A tryptophan on a β-strand lay at the centre of this site on pyrroline-5-carboxylate reductase from Enterobacterales, within reach of both chains of the binder, an antibody Fv. All structures and outcomes here were computed rather than measured, and only experiments could confirm these predictions.

Target sequence: MKRIGILGVDAVTEELIRGLFQAVPDALVFLWPGNSERAQKLAREFPCWTMDNQQSVIDEADIIIISVANDALN

Starting antibody: VH: QVQLVQSGAEVKKPGASVKVSCKGSGYTFTLNNIHWVRQAPGQRLEWIGEITHNINVIKYNQKFKGRVTLTVDISASTAYMELSSLRSEDTAVYYCARIPVNPAFAEEYIWGQGTLVTVSS VL: DVVMTQSPLSLPVTPGEPASISCRSSQSLRVTKTNSALNWYLQKPGQSPQLLIYGASNRFSGVPDRFSGSGSGTDFTLKISRVEAEDVGVYYCMQNLQAPFTFGQGTKVEIK

This is the structural model for those sequences.
């Protein structure tokens, strides 16, 4: 079972997650930040688990995807 | 407020097909993650499959060996389960359910009232 | 397939007394450190199943606090601290980690 972490939940990562579940329907996805409308919508529709902090995503996932939006590059 | 209303009871002969409808309502309702579950008399609940229409993903219990077809008609707000090549052991109550993967969003957890399908003679 | 095994299968209870139902899975149901993909349902006579507990230990909205779930990995327990007449029915555990999603045999709780 594929365990994938997403750090940064935006329109780009949402489309990536949707494509992921088409290709790998049995994947598990761990999301941070989890409190946005986008993140909660994904958690309702897919096996996406909203996490309280970045470290929780890192601890659960085998593969980490980080959003590279301008703000995320700090 | 969110409801799933299923079609009425059916009586079928062996070899026939049945198509059970599951109509959803409510202002936040979506037809994603619609599950189908059946219960034969005196038996445990048995999962049939799940349809997630917005990404065209359907999961089936392999036990049904391609006899089951799950579809959604968005314009009618209705999900369908069709079971073909009916056998007497397919006699059961069939449920549709909206089961979110993460039930923390509890307002979207709904089961239909069930549809009795009887296969005899 | 993940096999779900409940015990006991029949549980006669006296009103006001506690009840406990065990569920074991043939494979680990762990999703996170704090969540396992294990739900508990109650099916009252003549009704659709209703969710009691999700993620092994989280009480569903509107479920009385006399219901509690515990366990992780492969061993899970549903407890009712004081059984009431409305609690009669068949209790099922279900795993939703891996398709096909599978249910336990059911535990029939009835007043003796």
């Amino acid at each position: 079972m594929k365990r994938i972490g997403i750090l940064g939940v935006d329109a780009v990562t949402e489309e990536l997650i949707r494509g992921l579940f088409q290709a790998v329907p049995d994947a598990l996805v761990f999301l941070w930040p989890g409190n946005s409308e986008r993140a909660q919508k994904l958690a309702r529709e897919f096996p996406c688990w909203t996490m309280d902090n970045q470290q929780s995503v890192i601890d659960e996932a085998d593969i980490i995807i980080i959003s590279v939006a301008n703000d995320a590059l700090n | 407020q969110v409801q799933l209303v299923q079609s009425g009871a059916e009586v079928k002969k062996p070899g026939a097909s049945v198509k059970v409808s599951c109509k959803g309502s409510g202002y936040t309702f979506t037809l994603n993650n619609i599950h189908w579950v059946r219960q034969a008399p005196g038996q445990r609940l048995e999962w049939i499959g799940e349809i997630t229409h917005n990404i065209n993903v359907i999961k089936y219990n392999q036990k049904f060996k391609g006899r089951v077809t799950l579809t959604v008609d968005i314009s009618a707000s209705t999900a369908y389960m069709e079971l073909s090549s009916l056998r007497s052991e397919d006699t059961a109550v069939y449920y549709c359910a909206r089961i979110p993967v993460n039930p923390a969003f509890a307002e979207e957890y709904i089961w239909g009232q069930g549809t009795l399908v009887t296969v005899s003679s | 397939d993940v096999v779900m095994t409940q015990s006991p299968l029949s549980l006669p209870v006296t009103p006001g007394e506690p009840a406990s139902i065990s569920c074991r899975s043939s494979q680990s149901l762990r999703v996170t450190k704090t969540n396992s993909a294990l739900n508990w349902y109650l099916q009252k006579p003549g009704q659709s199943p209703q969710l009691l507990i999700y993620g092994a230990s989280n009480r569903f909205s509107g479920v009385p606090d006399r219901f509690s779930g515990s366990g992780s990995g492969t061993d899970f327990t549903l407890k009712i601290s004081r059984v009431e007449a409305e609690d009669v029915g068949v209790y099922y555990c279900m795993q939703n980690l891996q398709a096909p999603f599978t249910f336990g045999q059911g535990t029939k709780v009835e007043i003796k």

Numbering runs sequentially along each chain, not by an antibody scheme. The heavy chain met the target's Trp49 and the surfaces around Phe46, Arg44 and Gln22. The light chain shared Trp49 and reached the target's Phe30 and acidic Asp59 and Glu60.

## Round 1

Serine in place of light-chain Ala99, with tyrosine in place of light-chain Phe101, scored about level with the starting design. Neither original residue had a steady contact. The serine formed hydrogen bonds with the target's Asp26, while the tyrosine found no partner. Such bonds compete with water, which may explain the lack of gain. The starting design remained the current lead.

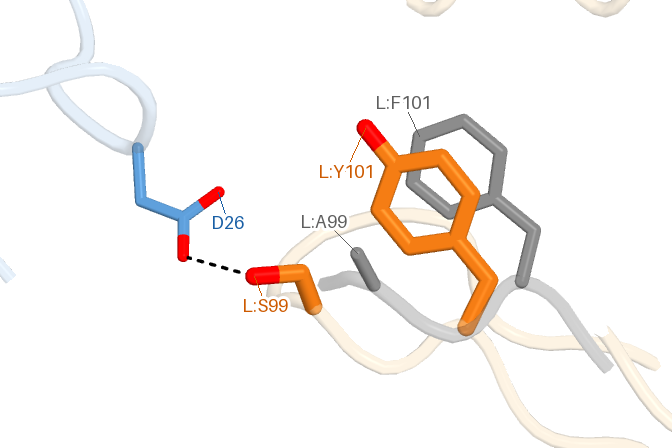
Light-chain Ala99 to serine and Phe101 to tyrosine with target Asp26, showing old side chains in gray, new ones in orange and target residues in blue. Dashes in these pictures mark polar contacts in a single prediction; the discussion ignores those that don't recur across predictions.

## Round 2

Aspartate in place of light-chain Arg30, with isoleucine in place of light-chain Val31, was predicted to impair binding. The arginine had formed a salt bridge with target Glu60, despite sitting near the positive target Arg3; aspartate engaged neither. Isoleucine kept valine's contacts with target Arg3 and Trp49 but lost Phe30. Either loss could have mattered.

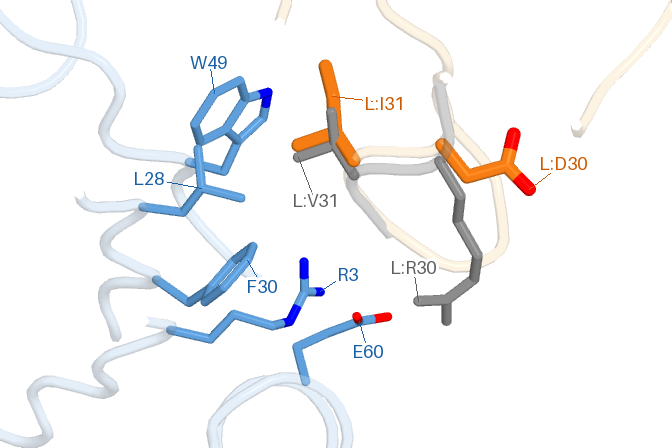
Light-chain Arg30 to aspartate and Val31 to isoleucine, with target Arg3, Phe30, Trp49 and Glu60.

## Round 3

Tyrosine in place of heavy-chain Thr52, with aspartate in place of heavy-chain Glu108, was predicted to improve binding. Threonine had made no steady contact, whereas the larger ring rested against target Phe46 and Pro47, a nonpolar surface suited to aromatic packing. Aspartate preserved the salt bridge to target Arg44, and heavy-chain Glu107 joined it. Both changes entered the current lead.

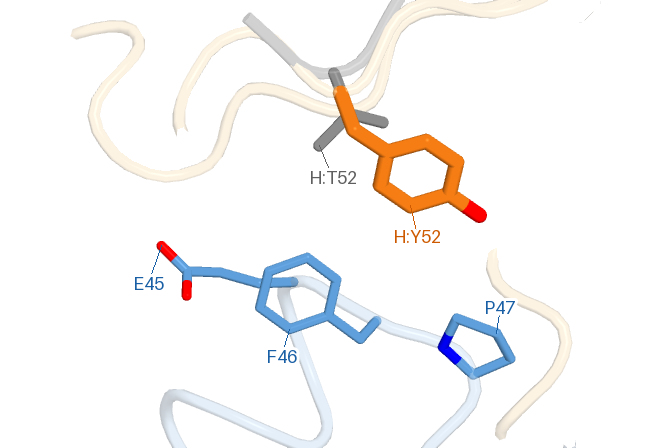
Heavy-chain Thr52 to tyrosine, with target Glu45, Phe46 and Pro47.

## Round 4

Proline in place of heavy-chain Val101, with leucine in place of light-chain Ala37, scored above the current lead. Valine had touched target Pro47 and Trp49; proline met Phe46 and Pro47 instead. Leucine reached Trp49, which alanine had not. Together they plausibly covered this hydrophobic patch more fully, and both were carried forward.

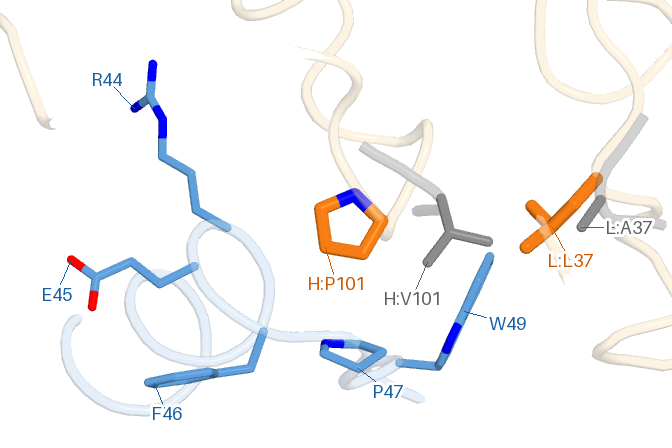
Heavy-chain Val101 to proline and light-chain Ala37 to leucine, with target Phe46, Pro47 and Trp49.

## Round 5

Alanine in place of heavy-chain Tyr52, with isoleucine in place of light-chain Val31, was strongly disfavored by the calculation. Alanine lost the ring's packing against target Phe46 and Pro47, and heavy-chain Ile55 lost target Arg18 and Phe21. The new isoleucine retained valine's contacts, so the missing ring was the likelier cause.

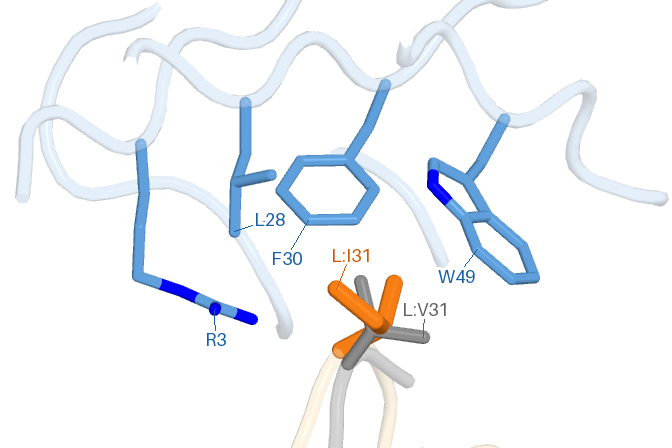
Light-chain Val31 to isoleucine, with target Arg3, Leu28, Phe30 and Trp49.

## Round 6

Tryptophan in place of heavy-chain Ile55, with tyrosine in place of heavy-chain Asn102, scored far below the current lead. Tryptophan gained a hydrogen bond to target Glu45 but gave up packing against Phe21 and Gln22. Tyrosine stayed on target Trp49 without asparagine's hydrogen bond to the Cys48 backbone. The bulky rings may have fitted these spaces poorly.

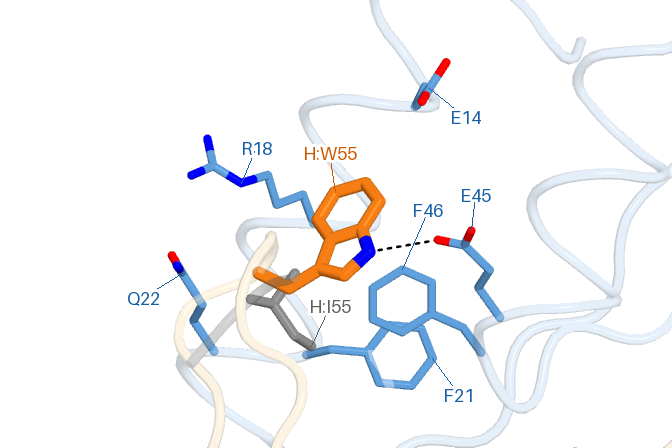
Heavy-chain Ile55 to tryptophan, with target Arg18, Phe21, Gln22, Glu45 and Phe46.

## Round 7

Leucine in place of heavy-chain Asn54, with serine in place of heavy-chain Asp108, left predicted binding about the same. Leucine, like asparagine, only grazed target Arg18 and Glu45. The salt bridges from heavy-chain positions 107 and 108 to target Arg44 disappeared, suggesting that they had contributed little. Neither change was kept.

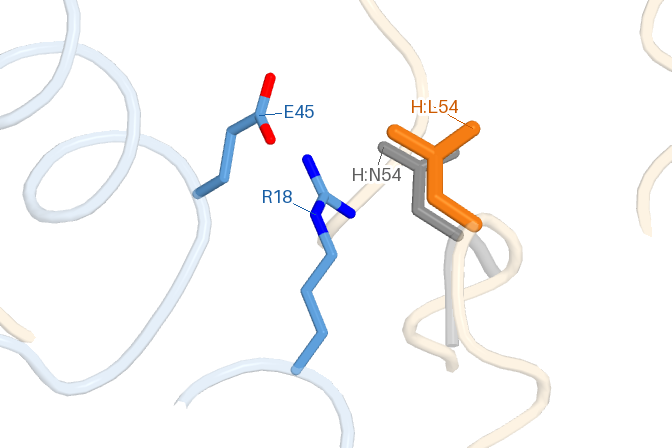
Heavy-chain Asn54 to leucine, with target Arg18 and Glu45.

## Round 8

Valine in place of heavy-chain Ile55, with asparagine in place of light-chain Lys33, scored alongside the current lead without replacing it. Valine kept target Arg18, Phe46 and the backbone hydrogen bond to Gln22. It shed the same Phe21 and Gln22 packing as tryptophan had, so that loss alone hardly explained round 6. Asparagine gave up lysine's bonds to target Asp59 and Glu60 at no evident cost.

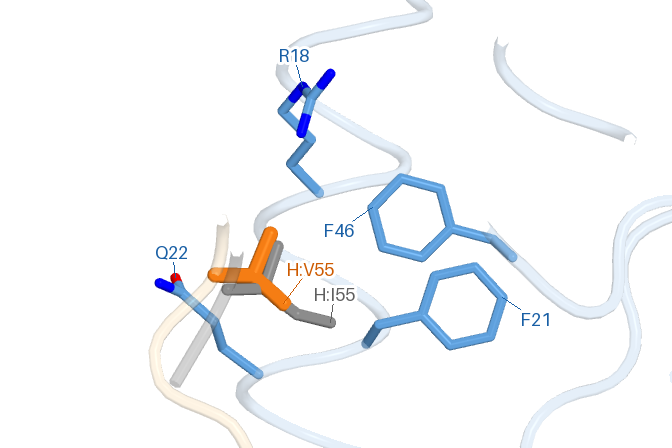
Heavy-chain Ile55 to valine, with target Arg18, Phe21, Gln22 and Phe46.

## Round 9

Leucine in place of heavy-chain Val57, with tyrosine in place of light-chain Leu37, was expected to hurt binding. The new leucine held target Pro25 but lost Gln22. Tyrosine still lay against target Trp49 and added a hydrogen bond, but light-chain Thr32 lost that tryptophan. The larger residues perhaps disturbed neighbouring packing.

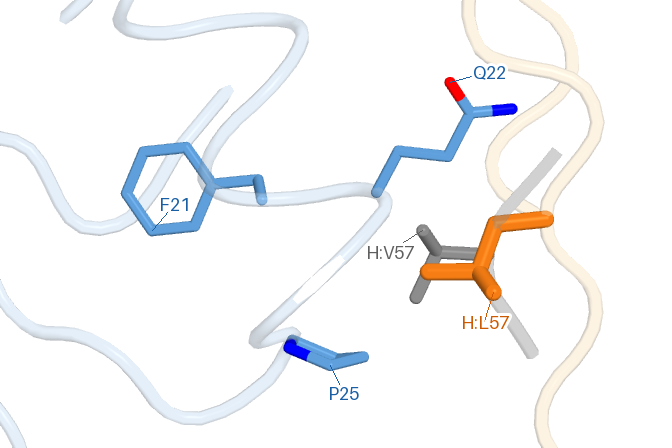
Heavy-chain Val57 to leucine, with target Phe21, Gln22 and Pro25.

## Round 10

Threonine in place of heavy-chain Tyr52, with valine in place of heavy-chain Pro101, scored below the current lead. Both were returns to starting residues. Threonine had no steady partner, and valine touched target Pro47 and Trp49. Neither position now covered target Phe46, a plausible reason for the decline.

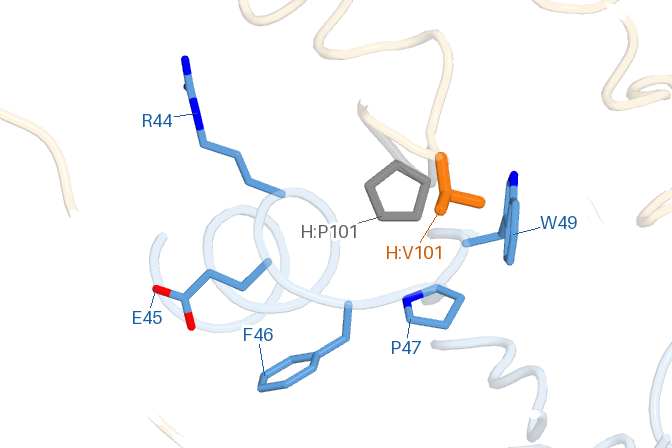
Heavy-chain Pro101 to valine, with target Phe46, Pro47 and Trp49.

## Round 11

Aspartate in place of heavy-chain Thr30, with histidine in place of heavy-chain Tyr109, was favored by the calculation. Neither position touched the target steadily, before or after. Elsewhere, heavy-chain Pro101 traded target Phe46 for Trp49, and heavy-chain Glu107 lost its salt bridge. The contacts did not explain the gain. Both changes joined the current lead.

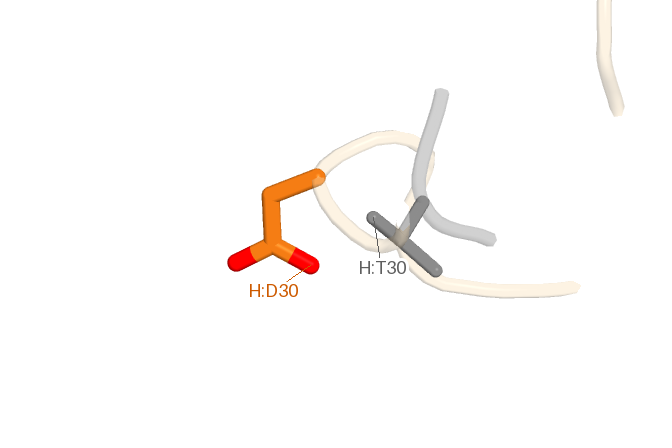
Heavy-chain Thr30 to aspartate, with no target residue near enough to draw.

## Round 12

Methionine in place of heavy-chain Ile34, with aspartate in place of heavy-chain Ala104, made little difference to computed binding. Neither original residue had engaged the target. Methionine did not either, and aspartate merely brushed target Thr50. Both were set aside.

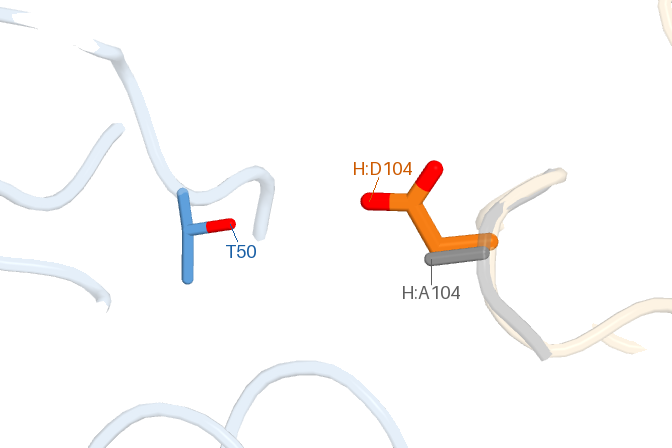
Heavy-chain Ala104 to aspartate, with target Thr50.

## Round 13

Serine in place of heavy-chain Phe105, with phenylalanine in place of light-chain Leu37, was predicted to impair binding severely. The heavy-chain ring had spanned Gln40, Ala43 and Arg44 on a target helix; little serine reached only Arg44. The light-chain phenylalanine kept target Trp49 and added Leu28, although light-chain Val31 lost target Phe30. Uncovering the helix probably contributed.

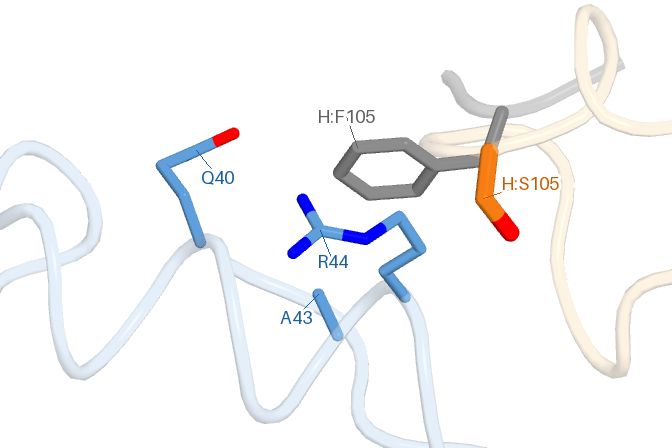
Heavy-chain Phe105 to serine, with target Gln40, Ala43 and Arg44.

## Round 14

Aspartate in place of both heavy-chain Ala104 and light-chain Ser36 was roughly neutral in the calculation. Neither position had a lasting target contact before or after, so the added charges presumably faced water. The current lead stood.

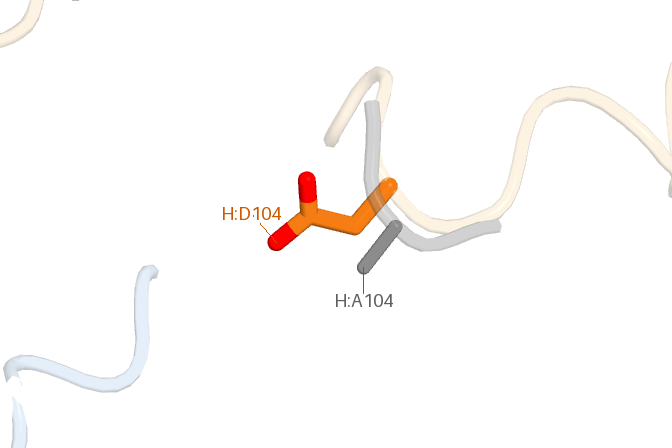
Heavy-chain Ala104 to aspartate, with no target residue close enough to show.

## Round 15

Valine in place of heavy-chain Asn102, with asparagine in place of light-chain Arg30, was disfavored by the calculation. Valine touched target Pro47 and Trp49, but its side chain could not hydrogen-bond to the Cys48 backbone. The neutral asparagine lost arginine's salt bridge to target Glu60. These losses echoed rounds 6 and 2, though neither was tested alone.

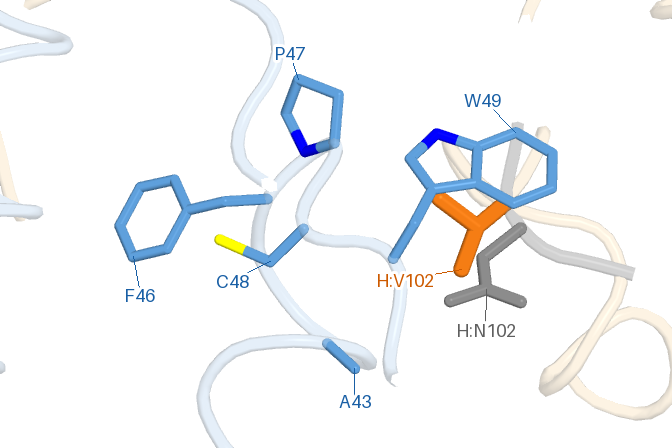
Heavy-chain Asn102 to valine, with target Pro47, Cys48 and Trp49.

## Round 16

Leucine in place of heavy-chain Pro103, with asparagine in place of heavy-chain Phe105, was expected to hurt binding greatly. Leucine settled against target Trp49, which proline had only skimmed. Asparagine hydrogen-bonded to target Arg44 but left Gln40 and Ala43, and heavy-chain Tyr52 lost target Phe46 and Pro47. Removing the ring, the rigid proline or both may have reshaped the loop and its surroundings.

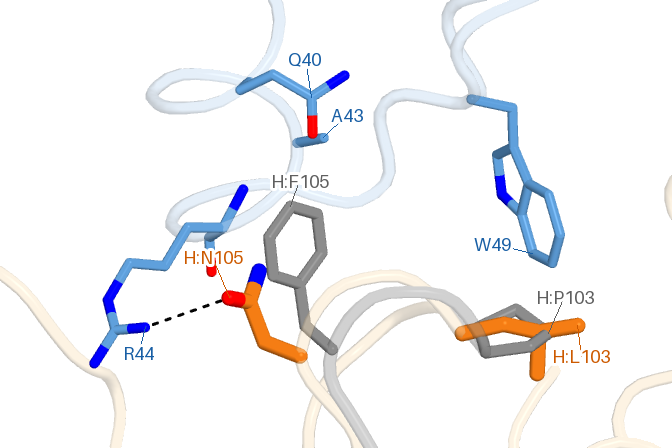
Heavy-chain Phe105 to asparagine and Pro103 to leucine, with target Gln40, Ala43, Arg44 and Trp49.

## What the predictions favored

The best design came from round 11 and scored far above the start, with a confidently modelled interface. It carried heavy-chain Asp30, Tyr52, Pro101, Asp108 and His109, plus light-chain Leu37.

Final antibody: VH: QVQLVQSGAEVKKPGASVKVSCKGSGYTFDLNNIHWVRQAPGQRLEWIGEIYHNINVIKYNQKFKGRVTLTVDISASTAYMELSSLRSEDTAVYYCARIPPNPAFAEDHIWGQGTLVTVSS VL: DVVMTQSPLSLPVTPGEPASISCRSSQSLRVTKTNSLLNWYLQKPGQSPQLLIYGASNRFSGVPDRFSGSGSGTDFTLKISRVEAEDVGVYYCMQNLQAPFTFGQGTKVEIK

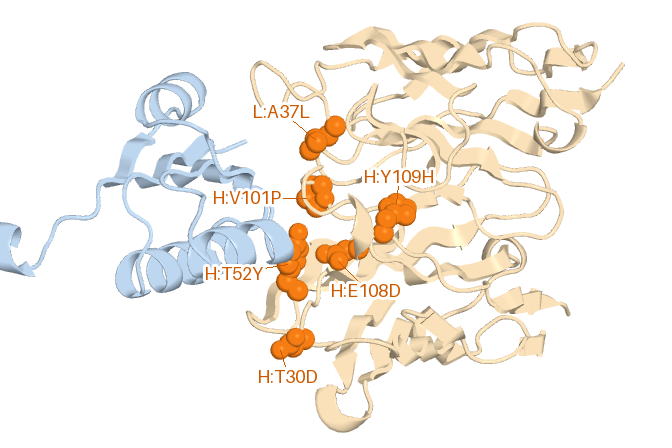
The final complex, with the target pale blue, the antibody pale orange and side chains differing from the start as orange spheres.

Changes always came in pairs, so single-residue preferences remained inferences. The predictions chiefly favored nonpolar cover for the target's Phe46, Pro47 and Trp49, supplied by an aromatic ring at heavy-chain 52, proline at heavy-chain 101 and leucine at light-chain 37. They also favored phenylalanine at heavy-chain 105 against the target helix, and compact branched residues at heavy-chain 55 and 57.

Among polar contacts, they favored keeping heavy-chain Asn102 on the target's Cys48 backbone and light-chain Arg30 beside target Glu60, whereas salt bridges to target Arg44 and Asp59 appeared dispensable. The changes to avoid were small replacements for the rings at heavy-chain 52 and 105 and, less certainly, bulky aromatics at heavy-chain 55 and 102 or light-chain 37.